# Side-chain swaps in a minibinder against a DUF1259 protein

The target is a DUF1259 domain-containing protein from Bacillales: MDNFNTLCQQFGQILNGKPDIENGICPVELNRDFPVTIQGRPVRGNIETEIMFENLDQNGYALNRGVTVILEKEVPYFVHTLVKNGIIISALHSNWLYTKPNILYINFQSVEPPLTFAHKVAEALSTLRLSR

The starting binder has 88 residues: MEKIKLTPEETEELTKFLLKFVDQIMIALKVIIKEDKKQGKSPEEPGKNEVNASIDEAEGVIDRNNFDLDFDYEYYRQKLLDIVEKNK

Modelled complex:
Amino acid sequence: MDNFNTLCQQFGQILNGKPDIENGICPVELNRDFPVTIQGRPVRGNIETEIMFENLDQNGYALNRGVTVILEKEVPYFVHTLVKNGIIISALHSNWLYTKPNILYINFQSVEPPLTFAHKVAEALSTLRLSR
Amino acid sequence: MEKIKLTPEETEELTKFLLKFVDQIMIALKVIIKEDKKQGKSPEEPGKNEVNASIDEAEGVIDRNNFDLDFDYEYYRQKLLDIVEKNK
Repeated sequence: MDNFNTLCQQFGQILNGKPDIENGICPVELNRDFPVTIQGRPVRGNIETEIMFENLDQNGYALNRGVTVILEKEVPYFVHTLVKNGIIISALHSNWLYTKPNILYINFQSVEPPLTFAHKVAEALSTLRLSR
Repeated sequence: MEKIKLTPEETEELTKFLLKFVDQIMIALKVIIKEDKKQGKSPEEPGKNEVNASIDEAEGVIDRNNFDLDFDYEYYRQKLLDIVEKNK
């Protein structure tokens, strides 16, 4: 059955990212386009934003998870958009110390159809696009 | 294992970091509470979960680096949980 592969491609399209399908998991890695330093050194690679689904069941429900790198001023709108759409915020955390600008990470989750989740996350991500 | 001693400047920097992080936890909490109540949902469980998970993460950052930092995580945890209690 290629239903999973079709959903995963659609999932990536909604999020504007390319999925990297593996063994029933559909992860999409996204970039934020602002410069960051850690301990005064510029980060050249991606700063961890990943949206995924897994465990797609026969009823079309999946375990959906995401982690998004976020600026302090972006927190209220991003959280609002997720919560108004029924997505659970699990934790705020910091992966790195001594960063400039200050960045945070927000973990979130749901159990629902993955494309429904993707649309909700895409709406929330749109609050981040120019929030430098 | 011996904890890593911090200079006064490093102590101040990390303390300010943690206080800003607590502020962000509070901001997210208030949004969760406001939105859940607007939808007719109880904010109690989601609010408590976000507070506890986030405070645990903040403490974890310091603990896994073995920094000798005196920060009262439980004071701030309870302060945030009181907000949930007042709004349940």

The site on the target spans a helical stretch (Glu72 to Lys84), strands (Ile89 to His93, plus Leu104) and a loop (Ser94 to Tyr98). The binder meets it with helices 1 and 2. All structures and outcomes here are computed predictions, not laboratory measurements.

Each design is made from and compared with the parent, the best design so far. Swaps carry forward only where stated.

## Asp36 to Asn, Lys38 to Leu, Glu50 to Pro

Q: Binder Asp36 grazes target Val83, binder Lys38 has no stable contact, and binder Glu50 skims target Ile89, Ser90 and Leu92. What do these swaps do?

A: Predicted affinity holds level. Asn36 and Pro50 remain marginal and Leu38 stays clear, which may explain why, although binder Lys20 and Pro46 now meet target Glu72 and Ile88, respectively.

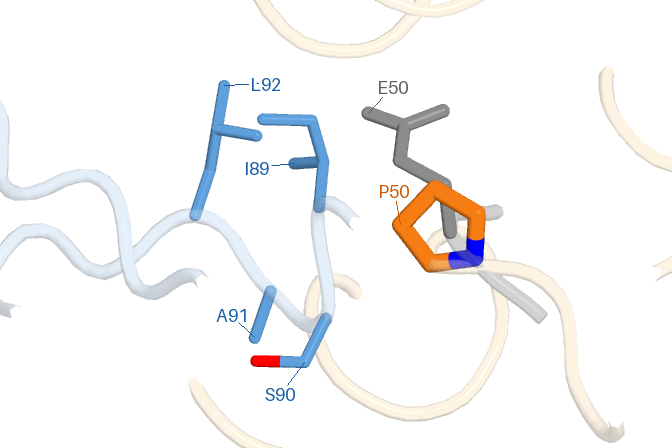
Glu50 to Pro by target Ile89 to Leu92, with the old side chain gray, the new orange and target residues blue. Each close-up shows one of several predicted models, with close polar atoms joined by dashes; the text follows the consensus of the predictions, so the two can differ.

## Lys41 to Asn

Q: Lys41, in a binder loop, only brushes target Gly86. How does Asn fare?

A: The modelled interaction gets much weaker, and the binder cannot be placed reliably. So faint a contact does not explain this.

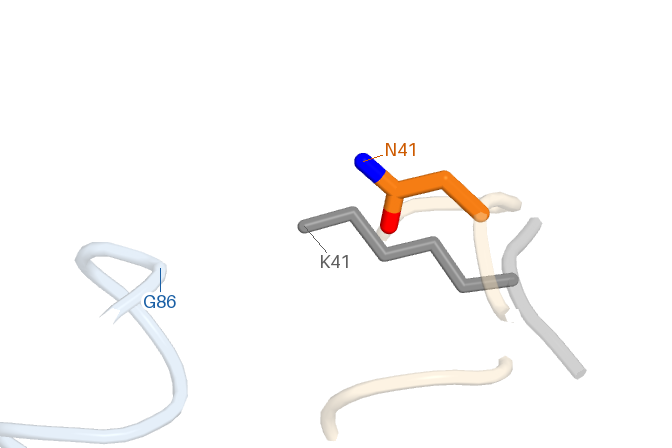
Lys41 to Asn near target Gly86.

## Phe21 to Ser, Glu35 to Asp, Gln39 to Tyr

Q: On helix 1, Phe21 rests on target Leu92, His93 and Leu104. Glu35 hydrogen-bonds to target His80 and touches Val83 and Lys84, while binder Gln39 bonds to that lysine's backbone. What follows?

A: Predicted affinity falls sharply, leaving no dependable pose. Lost packing or hydrogen bonds could contribute, but no swap can be singled out.

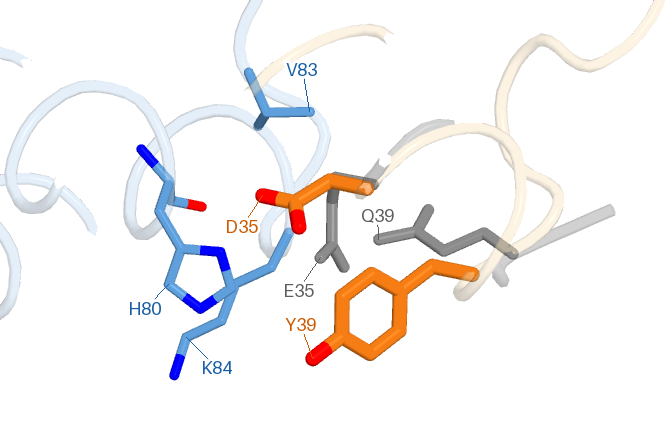
Glu35 to Asp and Gln39 to Tyr by target His80, Val83 and Lys84.

## Val61 to Gly

Q: Val61, on helix 2, leans on target Leu97. What happens with Gly?

A: The modelled interaction becomes far weaker and its geometry uncertain. Glycine probably removes hydrophobic packing and loosens the helix.

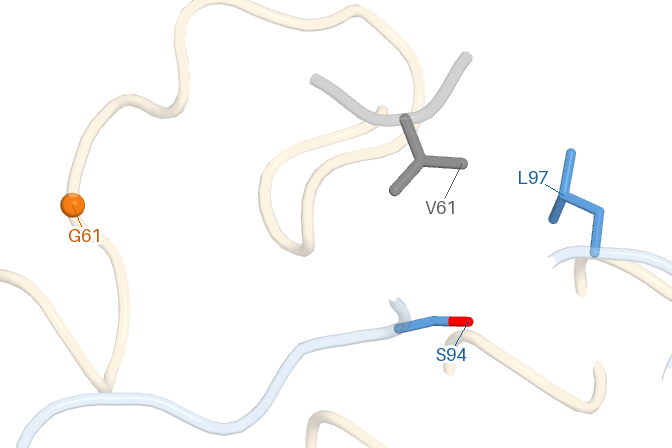
Val61 to Gly near target Ser94 and Leu97.

## Ala28 to Asn, Val31 to Ile, Lys34 to Glu

Q: On helix 1, Ala28 touches target Leu92, and binder Val31 meets target Pro76, Val79 and His80. Lys34 has no lasting partner. What is the result?

A: Predicted affinity drops steeply, with no trustworthy pose. Larger side chains at 28 and 31 may crowd the interface, though neither is tested alone.

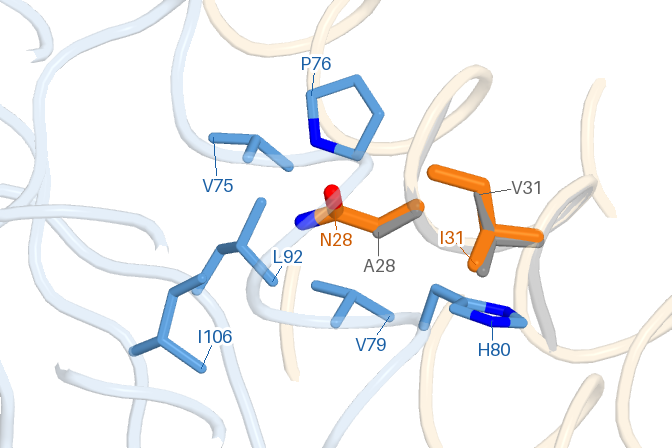
Val31 to Ile and Ala28 to Asn by target Pro76, Val79, His80 and Leu92.

## Glu50 to Asp

Q: Glu50, on helix 2, skims target Ile89, Ser90 and Leu92. Does shortening it matter?

A: Predicted affinity falls, and the placement becomes uncertain. Asp keeps a charge beside a largely hydrophobic patch and suits helices less well, a plausible cost.

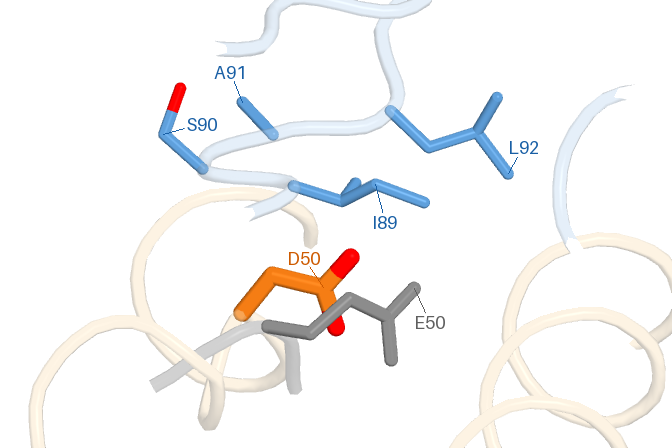
Glu50 to Asp beside target Ile89 to Leu92.

## Phe17 to Leu, Gln24 to Asn, Arg64 to Thr

Q: On helix 1, Phe17 covers target Ser94 and Leu97. Gln24 meets target Glu72 and Leu104. Arg64, on helix 2, grazes target Ser94. What do smaller residues do?

A: The modelled interaction is much weaker and has no clear pose. The shorter side chains may not reach their partners, but their effects cannot be separated.

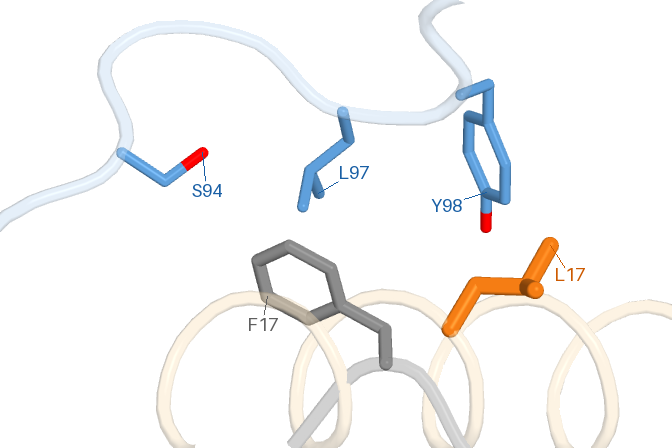
Phe17 to Leu near target Ser94, Leu97 and Tyr98.

## Glu35 to Trp

Q: Binder Glu35 hydrogen-bonds to His80 and lies against Val83 and Lys84 on the target helix. How does Trp compare?

A: Predicted affinity falls a long way, and no reliable pose emerges. The rigid double ring is probably too bulky here.

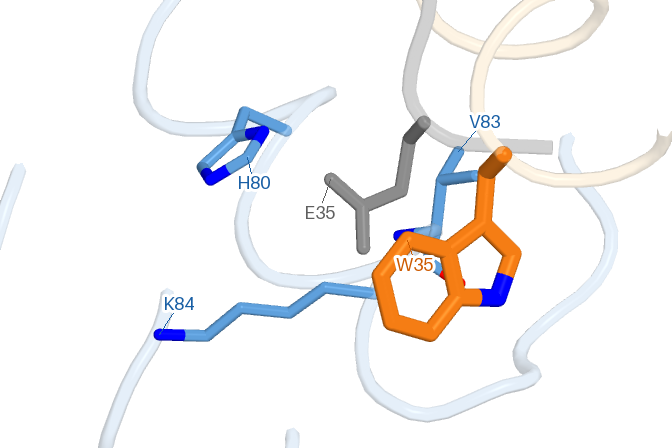
Glu35 to Trp by target His80, Val83 and Lys84.

## Phe17 to Gly

Q: Binder Phe17 covers Ser94 and Leu97 in the target loop. What follows from removing its side chain?

A: A far weaker modelled interaction follows, with uncertain placement. Lost ring packing and a more flexible helix are likely causes.

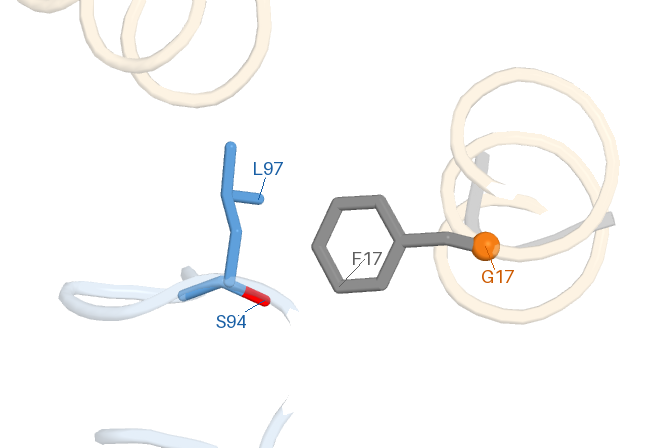
Phe17 to Gly near target Ser94 and Leu97.

## Glu13 to Leu, Phe17 to Leu, Val31 to Phe

Q: Along helix 1, Glu13 touches target Tyr98. Phe17 covers target Ser94 and Leu97. Val31 meets target Pro76, Val79 and His80. How does this design fare?

A: Predicted affinity plunges, and the pose is unresolved. Phe31 may be too large or Leu17 too small, but neither is isolated.

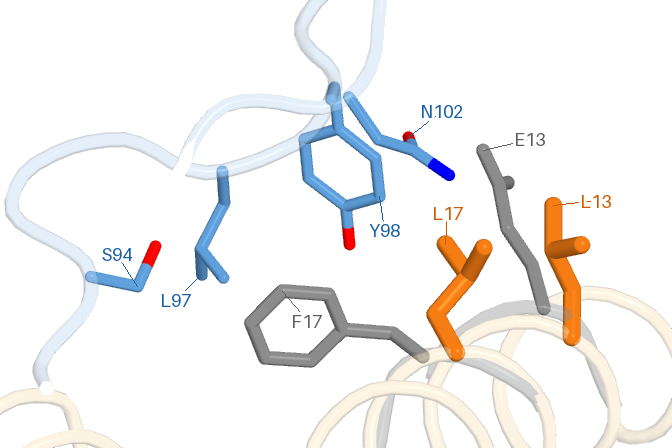
Phe17 to Leu and Glu13 to Leu by target Ser94, Leu97 and Tyr98.

## Glu50 to Phe

Q: Binder Glu50 only skims Ile89, Ser90 and Leu92 on the target strand. What does an aromatic ring do?

A: Predicted affinity rises sharply, and this design becomes the parent. Phe50 settles against target Ile89, Ala91 and Leu92, probably burying hydrophobic surface that suits a carboxylate poorly. Binder Gln39 gains a hydrogen bond to the target Val83 backbone, while binder Ala28 and Ala53 lose their strand contacts.

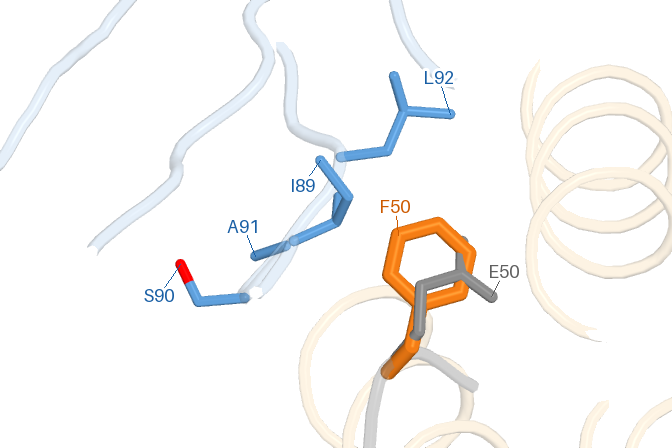
Glu50 to Phe beside target Ile89 to Leu92.

## Phe21 to Glu, Val31 to Ile, Ser54 to His

Q: Binder Phe21 rests on target Leu92, His93 and Leu104. Val31 meets target Pro76, Val79 and His80. Ser54, on helix 2, hydrogen-bonds to the target Leu92 backbone. What happens?

A: The modelled interaction gets much weaker. Glu21 hydrogen-bonds to target Ser94, binder Ile31 keeps the same partners, and binder His54 retains the backbone bond while pressing on target Ala91 and Leu92. However, binder Phe50 loses target Ile89 and Ala91, and binder Leu14 loses target Leu97. Added bulk may shift the binder out of place.

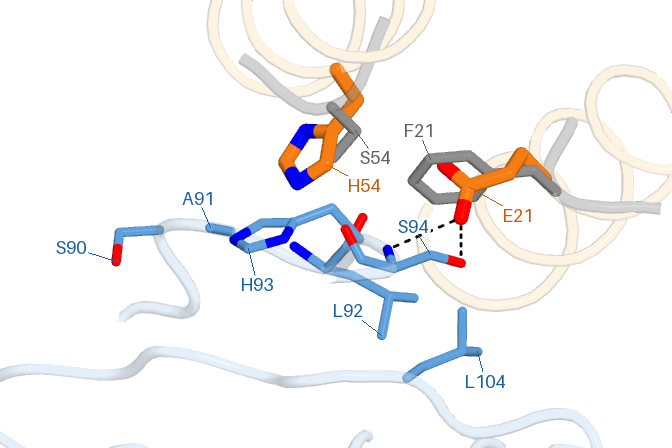
Phe21 to Glu and Ser54 to His by target Ser90 to Ser94 and Leu104.

## Lys20 to Arg

Q: Lys20, on helix 1, lightly touches target Glu72 and Asn102. Does Arg change anything?

A: Predicted affinity stays about the same. Arg20 forms a salt bridge with target Glu72 and a hydrogen bond to target Asn102, but the cost of shedding water may offset them.

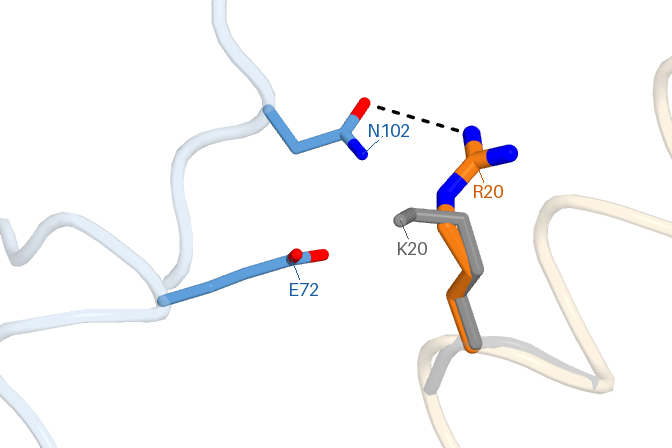
Lys20 to Arg near target Glu72 and Asn102.

## Phe21 to Glu

Q: Binder Phe21 rests on target Leu92, His93 and Leu104. What does Glu do alone?

A: The modelled interaction gets much stronger, making this the parent. Glu21 lies against target His93 and hydrogen-bonds to the backbone and side chain of target Ser94, apparently satisfying polar groups that Phe cannot. Binder Gln24 also reaches target Leu92, and binder Arg64 bonds to the target Asn95 backbone. The earlier loss with Glu21 therefore probably involves Ile31, His54 or both.

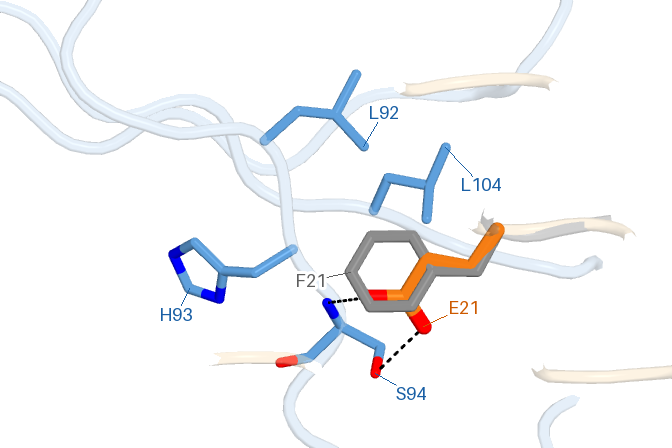
Phe21 to Glu by target Leu92, His93, Ser94 and Leu104.

## Ile83 to Glu

Q: Binder Ile83, on helix 3, makes no stable target contact. What does a charge here do?

A: Predicted affinity is essentially unchanged, probably because Glu83 also lies away from the interface.

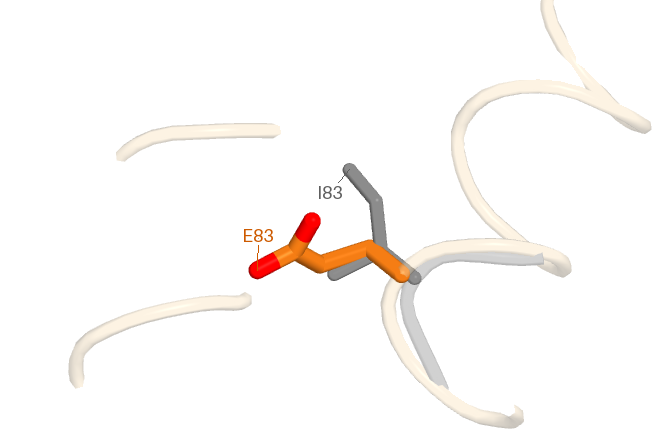
Ile83 to Glu, with no target residue near enough to draw.

## Asp36 to Leu, Val61 to Leu, Phe67 to Ile

Q: Asp36, on helix 1, grazes target Val83. Binder Val61 and loop residue Phe67 both touch target Leu97. What is the outcome?

A: Predicted affinity rises, and all three swaps pass into the new parent. Leu36 nestles against target Val83, and binder Leu61 spans target Ser94, Asn95 and Leu97. Ile67 only brushes target Leu97, and binder Gln39 and Arg64 lose their bonds to the target Lys84 and Asn95 backbones. The added packing seems to outweigh these losses, though no single swap can be credited.

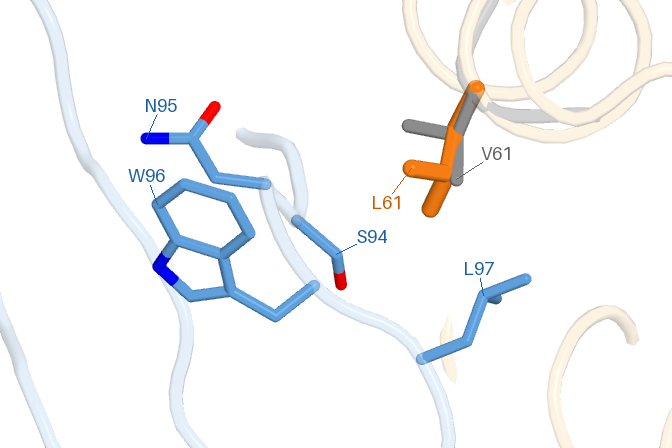
Val61 to Leu beside target Ser94 to Leu97.

## Glu35 to Met

Q: Binder Glu35 still hydrogen-bonds to target His80 and touches target Val83 and Lys84. How does Met compare?

A: The modelled interaction is about as strong as before. Met35 lies against the same residues without the hydrogen bond, and binder Gln39 regains its bond to the target Lys84 backbone. A long, flexible shape may matter more than charge here.

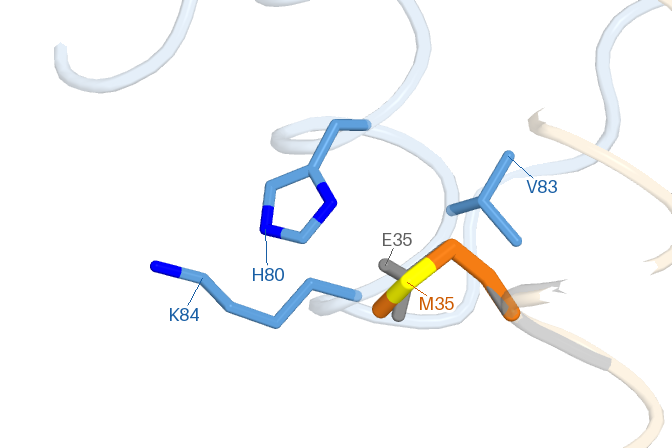
Glu35 to Met by target His80, Val83 and Lys84.

## Leu14 to Glu, Glu57 to Lys, Leu61 to Met

Q: Leu14, on helix 1, touches target Tyr98. On helix 2, Glu57 meets target His93, and binder Leu61 spans target Ser94, Asn95 and Leu97. What follows?

A: Predicted affinity falls. Each position keeps its partners and Lys57 adds target Ala91, but binder Glu13 and Phe17 lose target Tyr98 and Leu97, respectively. Helix 1 may sit less well on the target loop, though the responsible swap is unclear.

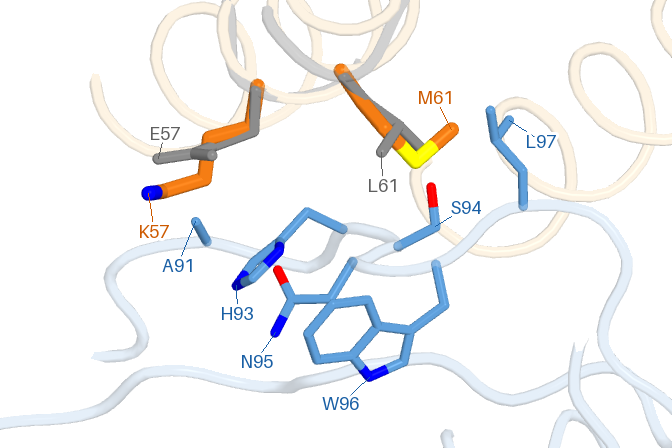
Leu61 to Met and Glu57 to Lys by target Ala91 and His93 to Leu97.

## Glu21 to Phe, Leu36 to Val, Phe50 to His

Q: Binder Glu21 touches target His93 and hydrogen-bonds to target Ser94. Leu36 meets target Val83. Phe50 covers target Ile89, Ala91 and Leu92. What do these swaps do?

A: The modelled interaction gets far weaker. Phe21 contacts target Leu92, His93 and Leu104 but forms no hydrogen bonds, and binder Val36 scarcely reaches target Val83. His50 trades hydrophobic packing for a bond to the target Ser90 backbone. The earlier single swaps suggest that positions 21 and 50 both contribute to the loss.

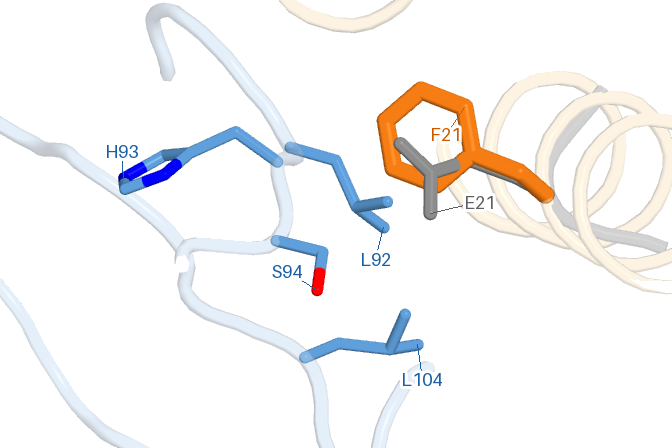
Glu21 to Phe by target Leu92, His93, Ser94 and Leu104.

## The resulting design

The best design overall carries Phe21 to Glu, Asp36 to Leu, Glu50 to Phe, Val61 to Leu and Phe67 to Ile. Its predicted affinity is far above that of the start, and its interface is modelled with confidence.

Its sequence is: MEKIKLTPEETEELTKFLLKEVDQIMIALKVIIKELKKQGKSPEEPGKNFVNASIDEAEGLIDRNNIDLDFDYEYYRQKLLDIVEKNK

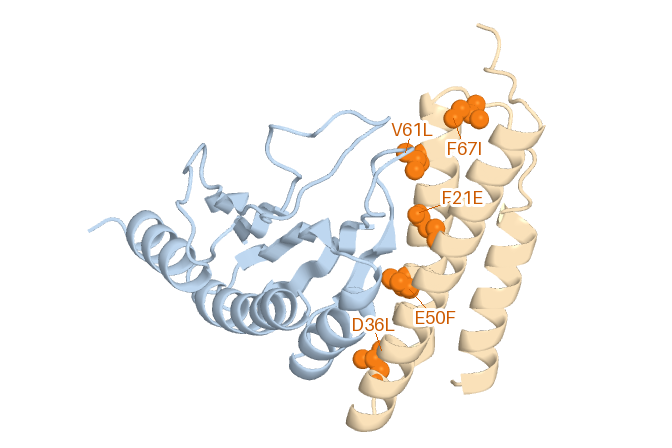
The final complex, with the target pale blue, the binder pale orange and side chains that differ from the start as orange spheres.

## What this target wants from a binder

The predictions most clearly favor a hydrophobic ring at binder position 50, over target Ile89, Ala91 and Leu92, and a hydrogen-bonding Glu at 21, facing target Ser94. They also favor hydrophobic cover for target Leu97 from positions 17 and 61, here Phe and Leu.

Along the target helix, the favored design has a compact Val at 31, Leu at 36 and a long, flexible residue at 35, where Glu and Met do about equally well. A small Ser at 54 bonds to the target strand's backbone. Support for Val31, Leu36, Ser54 and Leu61 comes only from combined swaps.

The predictions argue against Gly at 17 or 61, Trp at 35, an acid at 50 and Asn at 41, and more tentatively against extra bulk at 28, 31 or 54.